Q: The target is a DotD/TraH family lipoprotein from Moraxella.

Target sequence: MQKRFLPFVIGAGAVALTGCATTTHHINQANVQSYSPVEIIAQESQKAATAMQVLTKYRQAQSRTLDMRQASFENDKVYVDYIGKPRQLLASVAIKYGYRFIEVGNVRDLDTVNFTKVHGTPEDILINLNAKLGDTASIAINKQDKTITLIY

Starting minibinder: GAEEAREFLREKINQAAPYLSPRDVRRARRALRRAGLSKRRLLRAFALLKKFIFRRLKQLPPSEPEVDKRLKRILFDVKRASAEVAAEYARENS

Modelled complex:
């Protein structure tokens, strides 16, 4: 249902102005070249098709960007200065490089880790973090599924 | 399965062998041999190899960055495989 019209306060003695949707007369005069119903449907169909094309191109661009981010996980060279929790570092790396971060097991607060000017790929950083965790937790990387798992 | 885990562990012991003491290598190989296809005993052999790698990493001088990197990679692989075997073992005995 439309929520319009109408408030044509046409002092109209035209009694049922609002209830009768008389607003159509007002619009008709202002728009002499009104489109036929078929032309209006065609215009809306073309707008929808154009919108779908734009959305499709946007998703394709996002997919290519994601592929580049995920490839950067193995190829980007970074220097890391970080003092904080392993969970936060892993979550940040996952977000930056298009991986999913998963936690399994008895999730608990782990000791703070300290990285000072550690250089390498993001994968190398996680391998280093895995060594720092010792036996308290383990890190698994699945490059096919694009997951990083912290295993308590 | 157990057969794959045993072969994987043998490979990782061989990859680590140049960087570990001869005694630790012998102990890891003995543990692998005694484990056969028992997942419980394989997990102990994984634990021994992890222990020896951790000990060596703590002892490495700063002048050995390539050895450090290689051992950390082997450790990463060993910890992952050990966790997979532990999960399999737990499912079989739950």
């Amino acid at each position: 249902m439309q929520k319009r019209f109408l408030p044509f306060v046409i002092g109209a003695g035209a009694v049922a102005l609002t209830g009768c949707a008389t607003t159509t007369h007002h619009i008709n005069q202002a728009n002499v070249q009104s489109y036929s119903p078929v032309e209006i449907i065609a215009q809306e169909s073309q707008k929808a098709a154009t919108a779908m094309q734009v959305l499709t191109k946007y998703r394709q661009a996002q997919s290519r960007t994601l592929d580049m981010r995920q490839a950067s996980f193995e190829n980007d060279k970074v220097y890391v200065d970080y003092i904080g929790k392993p969970r936060q570092l892993l979550a940040s790396v996952a977000i930056k490089y298009g991986y999913r971060f998963i936690e399994v097991g008895n999730v608990r607060d782990l000791d703070t880790v300290n990285f000072t000017k550690v250089h390498g790929t993001p994968e190398d950083i996680l391998i280093n973090l895995n060594a720092k965790l010792g036996d308290t937790a383990s890190i698994a990387i699945n490059k096919q599924d694009k997951t990083i798992t912290l295993i308590y | 399965g157990a057969e794959e885990a045993r072969e994987f562990l043998r490979e990782k012991i061989n990859q680590a062998a140049p960087y570990l003491s001869p005694r630790d290598v012998r102990r890891a190989r003995r543990a692998l041999r005694r484990a056969g296809l028992s997942k419980r005993r394989l997990l102990r052999a994984f634990a021994l190899l992890k222990k020896f790698i951790f000990r060596r990493l703590k002892q490495l001088p700063p002048s050995e960055p390539e050895v450090d990197k290689r051992l950390k990679r082997i450790l990463f692989d060993v910890k992952r495989a050990s966790a997979e075997v532990a999960a399999e073992y737990a499912r079989e005995n739950s």

All structures and binding outcomes here are predictions, with no affinity measurements behind them.

Q: What does R73Q+L75R+F76L do to the binder?

A: It is predicted to weaken binding greatly, and the binder cannot be placed reliably. All three positions lie in helix 4. Originally, R73 forms a salt bridge with target E123, L75 rests against target A131, and F76 covers target I127, N130, I139 and I141. The damage cannot be assigned to one swap.

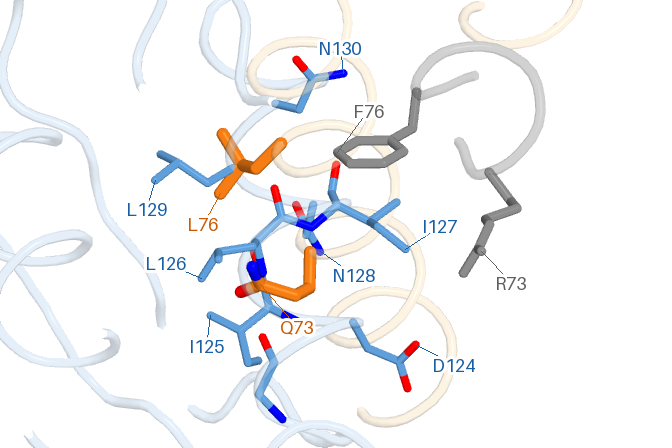
F76L and R73Q are overlaid on the earlier pose near target I127 and N130, with old side chains gray, new ones orange and target residues blue. Here and below, any dashes link polar atoms that lie close in one sampled model; the discussion ignores those that don't recur across predictions.

Q: How about K79R?

A: The modelled interface deteriorates. Both side chains, on helix 4, hydrogen-bond to target N130 and the backbone of N130, G134 and A137, but arginine loses lysine's close fit against N130. Its broader tip may suit this site less well.

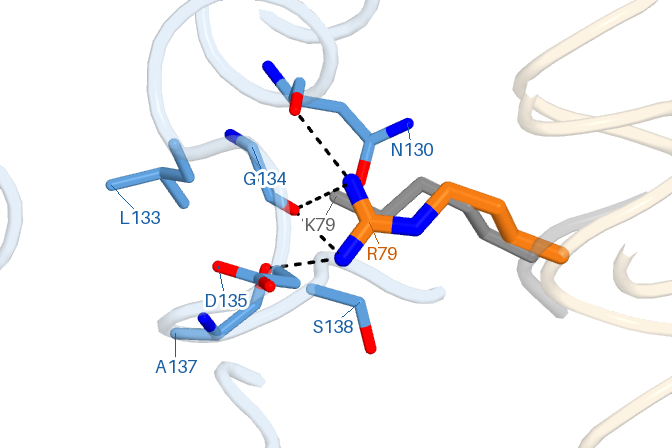
K79R is shown with target N130, G134, A137 and S138.

Q: What happens with F54L?

A: This swap is predicted to strengthen binding, giving a new incumbent. Either residue reaches from helix 3 to target loop residue G134, so the contacts alone don't explain the gain. Leucine may simply fit there more comfortably than a rigid ring.

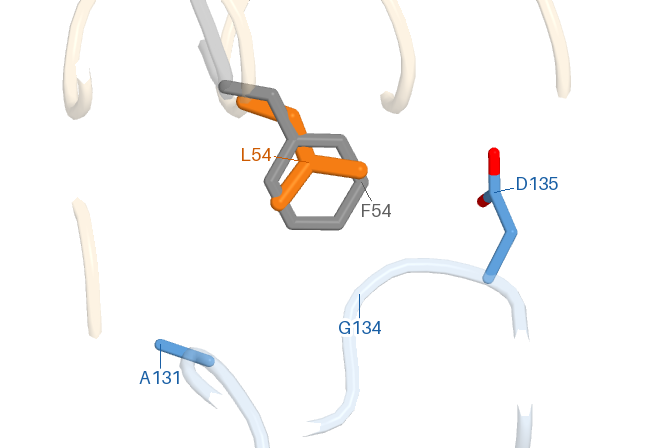
F54L is shown with target A131, G134 and D135.

Q: And L57A?

A: It is predicted to be harmful. L57, in helix 3, only grazes target A131, and alanine loses that touch. Binder L54 also leaves target G134, and binder K72 loses a hydrogen bond to target N128, suggesting that L57 supports its neighbors.

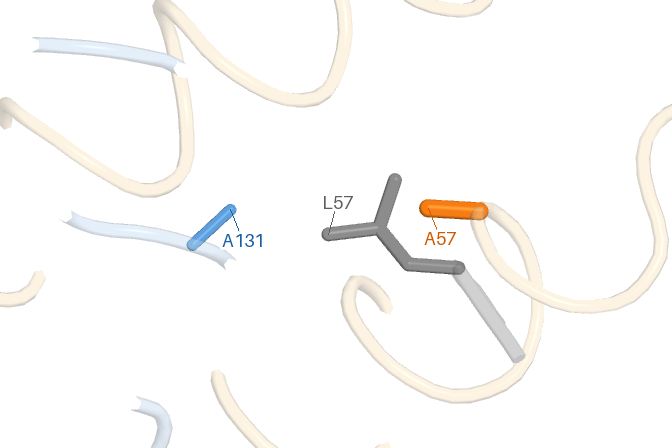
L57A is shown with target A131.

Q: What about L43F?

A: Predicted binding is essentially unchanged, and the incumbent stays. Neither side chain at this helix 3 position keeps contact with the target.

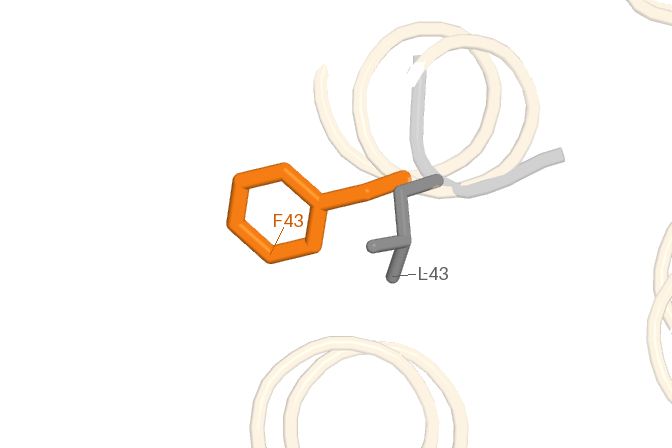
L43F is shown with no target residue close enough to draw.

Q: What comes of R80Q?

A: The modelled interface improves, and the swap is carried forward. Arginine, on helix 4, only brushes target A140. In a shifted pose, glutamine settles against A140 and hydrogen-bonds to the backbone of target I141. Its amide seems well matched to this strand's exposed backbone.

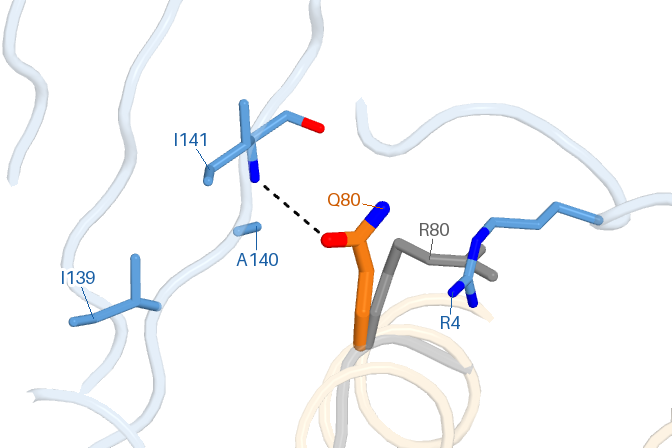
R80Q is shown near target A140 and I141, with the old binder overlaid on the new pose.

Q: How does E11T+R73L+E88D fare?

A: The combination is predicted to weaken binding. Leucine at 73 still meets target I127 but cannot form the salt bridge to E123, and the pose moves. Position 11, in helix 1, has no lasting contact either way, while helix 4's E88 loses a faint touch on target L6. The salt bridge is a plausible cause, though this round doesn't isolate it.

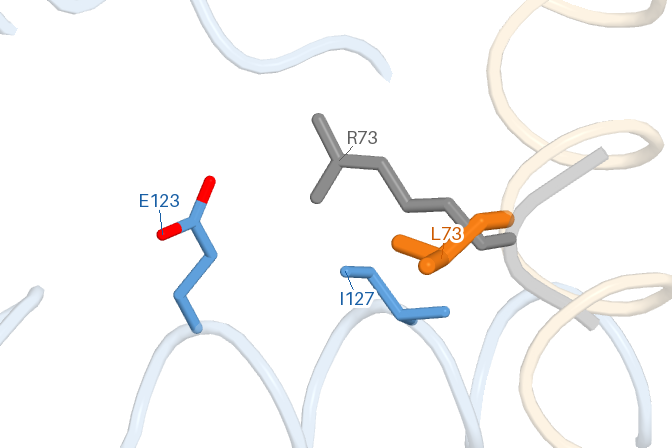
R73L is shown with target E123 and I127.

Q: What does L54T do?

A: It is predicted to be harmful. Threonine, shorter and more polar, loses the contact with target G134. New contacts elsewhere, including a salt bridge from binder K69 to target D124, apparently don't compensate.

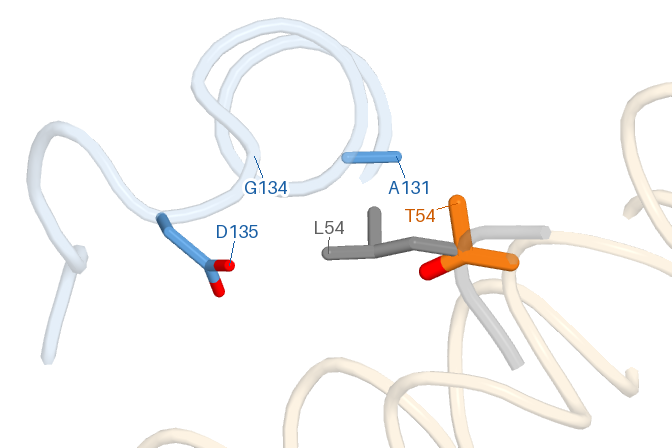
L54T is shown with target A131, G134 and D135.

Q: And K50N+K72M+R91M?

A: The modelled interface deteriorates sharply. Methionine at 72, in helix 4, lies against target N128 and A131 but lacks lysine's hydrogen bond to N128. Helix 3's K50 gives up a marginal contact with target D135, and position 91 stays off the interface. Three positive charges go at once, so the cause remains uncertain.

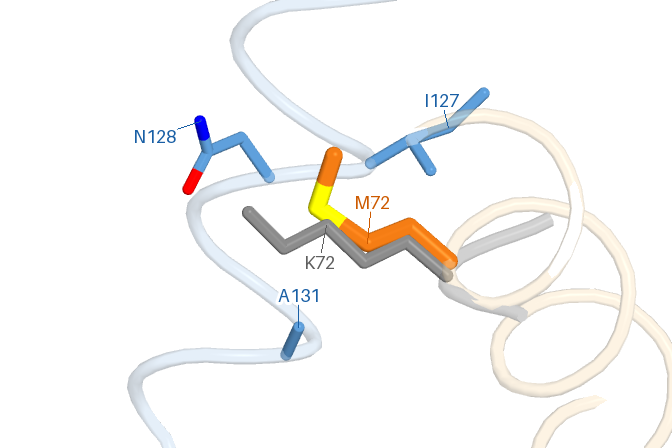
K72M is shown with target I127, N128 and A131.

Q: What about L54F, now that Q80 is present?

A: Restoring phenylalanine is predicted to weaken binding. The pose shifts, and the ring merely skims target A131, whereas leucine sits against G134. Together with the threonine result, this suggests a preference for a medium-sized aliphatic side chain.

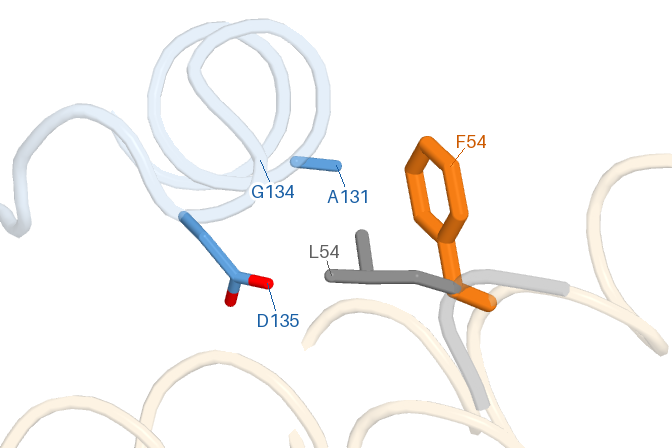
L54F is shown with target A131, G134 and D135.

Q: What is the effect of E7A?

A: It is predicted to be harmless but no real help, so it isn't kept. Neither glutamate nor alanine at this helix 1 position steadily engages the target.

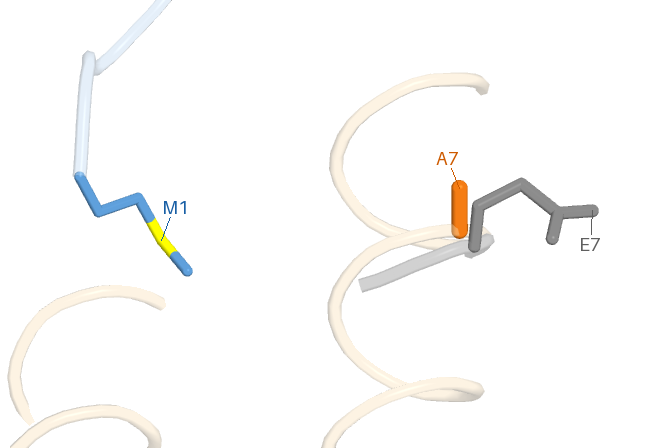
E7A is shown with target M1.

Q: How about K72Q?

A: The modelled interface deteriorates. Glutamine touches target N128 but loses both the hydrogen bond to it and the contact with A131. Lysine's long chain and charged tip probably serve this spot better together.

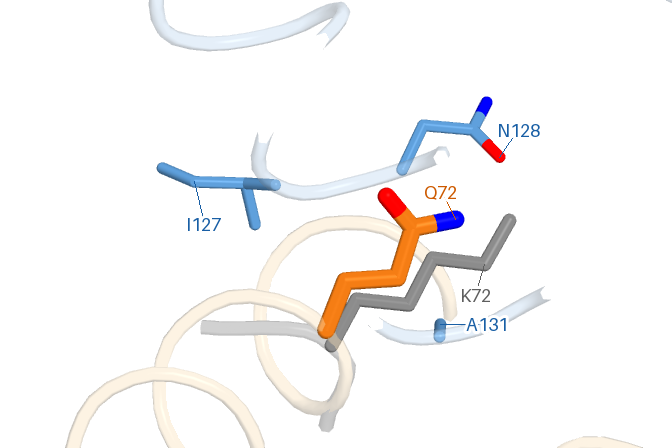
K72Q is shown with target I127, N128 and A131.

Q: What does R73N+F76W+Q80V do?

A: It is predicted to be very harmful, leaving no dependable binding pose. Asparagine cannot reproduce the salt bridge to target E123, tryptophan may crowd the patch around target I127 and I139, and valine's side chain cannot hydrogen-bond to target I141. Any of these could contribute.

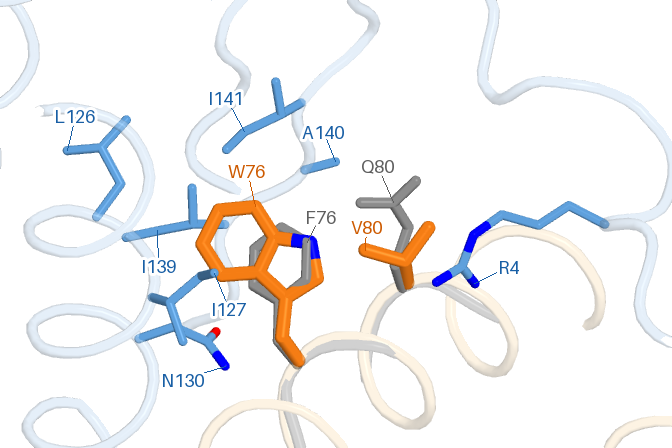
F76W and Q80V are overlaid on the earlier pose near target I127, I139, A140 and I141.

Q: And Q80V alone?

A: That swap is predicted to weaken binding, though less severely. Valine keeps the contact with target A140, but the bond to the I141 backbone disappears and the pose shifts. Glutamine's advantage over both valine and arginine therefore seems to lie in that hydrogen bond.

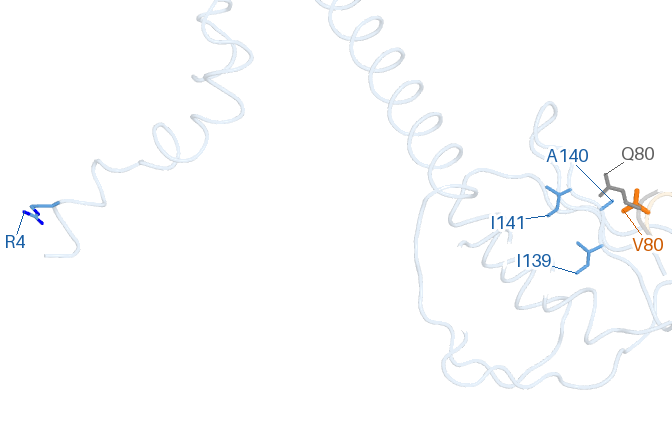
Q80V is shown with target I139, A140 and I141.

Q: What happens with K51L+L75Y+A83H?

A: The trio is predicted to be helpful and becomes the incumbent, with a shifted pose. Tyrosine at 75 keeps leucine's contact with target A131 and also reaches G134, hydrogen-bonding to its backbone. Further along helix 4, histidine rests against target I151, which alanine scarcely reaches. Position 51, in helix 3, stays clear of the target. Both larger side chains plausibly help, but neither is tested alone.

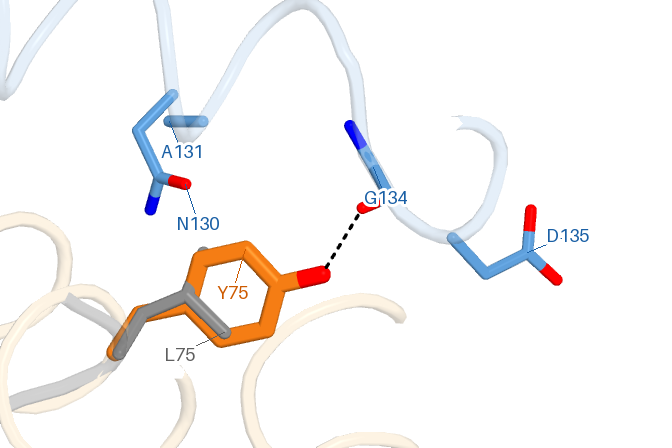
L75Y is shown with target N130, A131, G134 and D135.

Q: How does L54R+K72D+R73L fare?

A: Predicted binding weakens drastically, and no trustworthy pose emerges. The swaps put a charge where leucine meets target G134, reverse the charge beside target A131, and remove the partner of target E123. Their separate effects are unresolved.

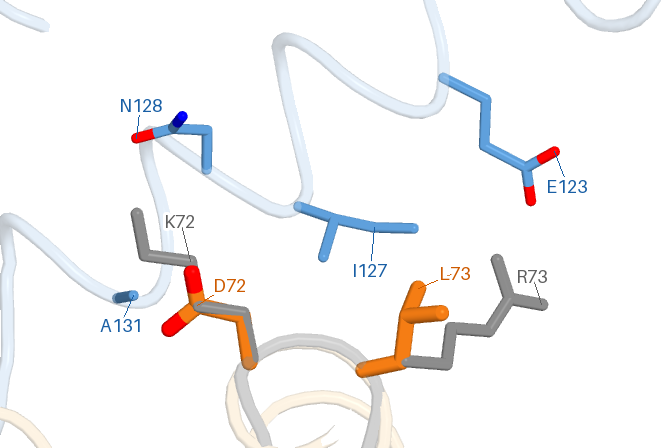
K72D and R73L are overlaid on the earlier pose near target E123, I127, N128 and A131.

Q: And R73L by itself?

A: The modelled interface deteriorates. Leucine loses the salt bridge to target E123 and hardly reaches I127. It also removes a positive charge near target K143, but arginine's favorable contacts appear to outweigh that repulsion.

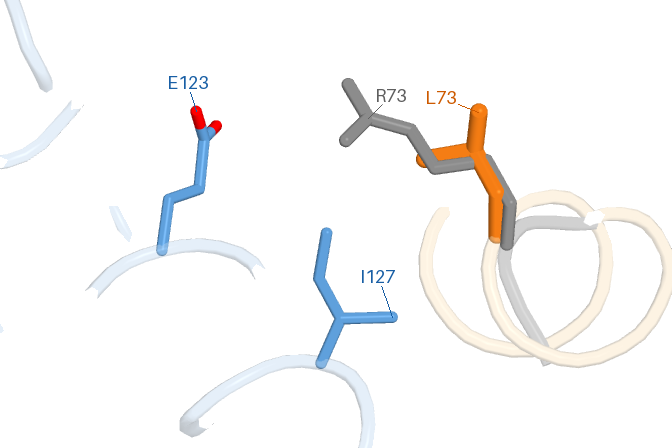
R73L is shown with target E123 and I127.

Q: Which design comes out best overall?

A: The incumbent, carrying K51L+F54L+L75Y+R80Q+A83H, is predicted to bind far more strongly than the starting design, with a confidently modelled interface.

Final sequence: GAEEAREFLREKINQAAPYLSPRDVRRARRALRRAGLSKRRLLRAFALLKLFILRRLKQLPPSEPEVDKRLKRIYFDVKQASHEVAAEYARENS

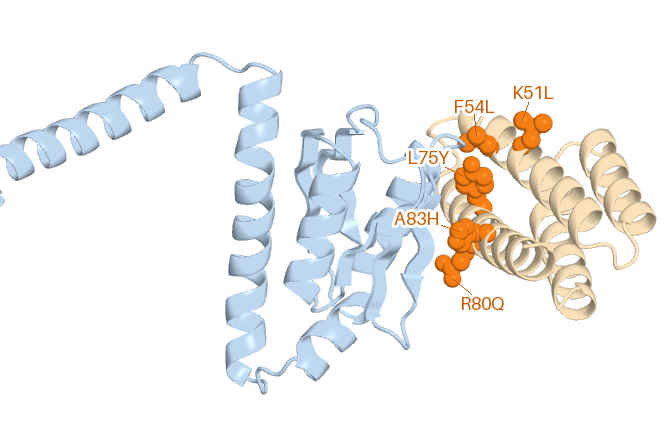
The final complex is shown with the target pale blue, the binder pale orange and side chains that differ from the start as orange spheres.

Q: What does this target want from a binder?

A: The predictions favor an interface carried by helix 4, with a nonpolar center and well-placed polar groups around it. Binder F76 covers target I127, I139 and I141, although it is never changed alone. Arginine at 73 pairs with target E123, lysine at 79 bonds to the backbone around target G134, and glutamine at 80 bonds to the I141 backbone. Lysine is preferred at 72, even though its bond to target N128 is absent from the final model. Y75 and H83 add contacts with target G134 and I151, with their benefit predicted only alongside K51L. On helix 3, leucine is favored at both 54 and 57.

The predictions argue against removing the charges at 72 and 73, exchanging K79 for arginine, giving up the amide at 80, shrinking L57, or putting threonine or phenylalanine at 54. Lone swaps away from the interface, at 7 and 43, make little predicted difference.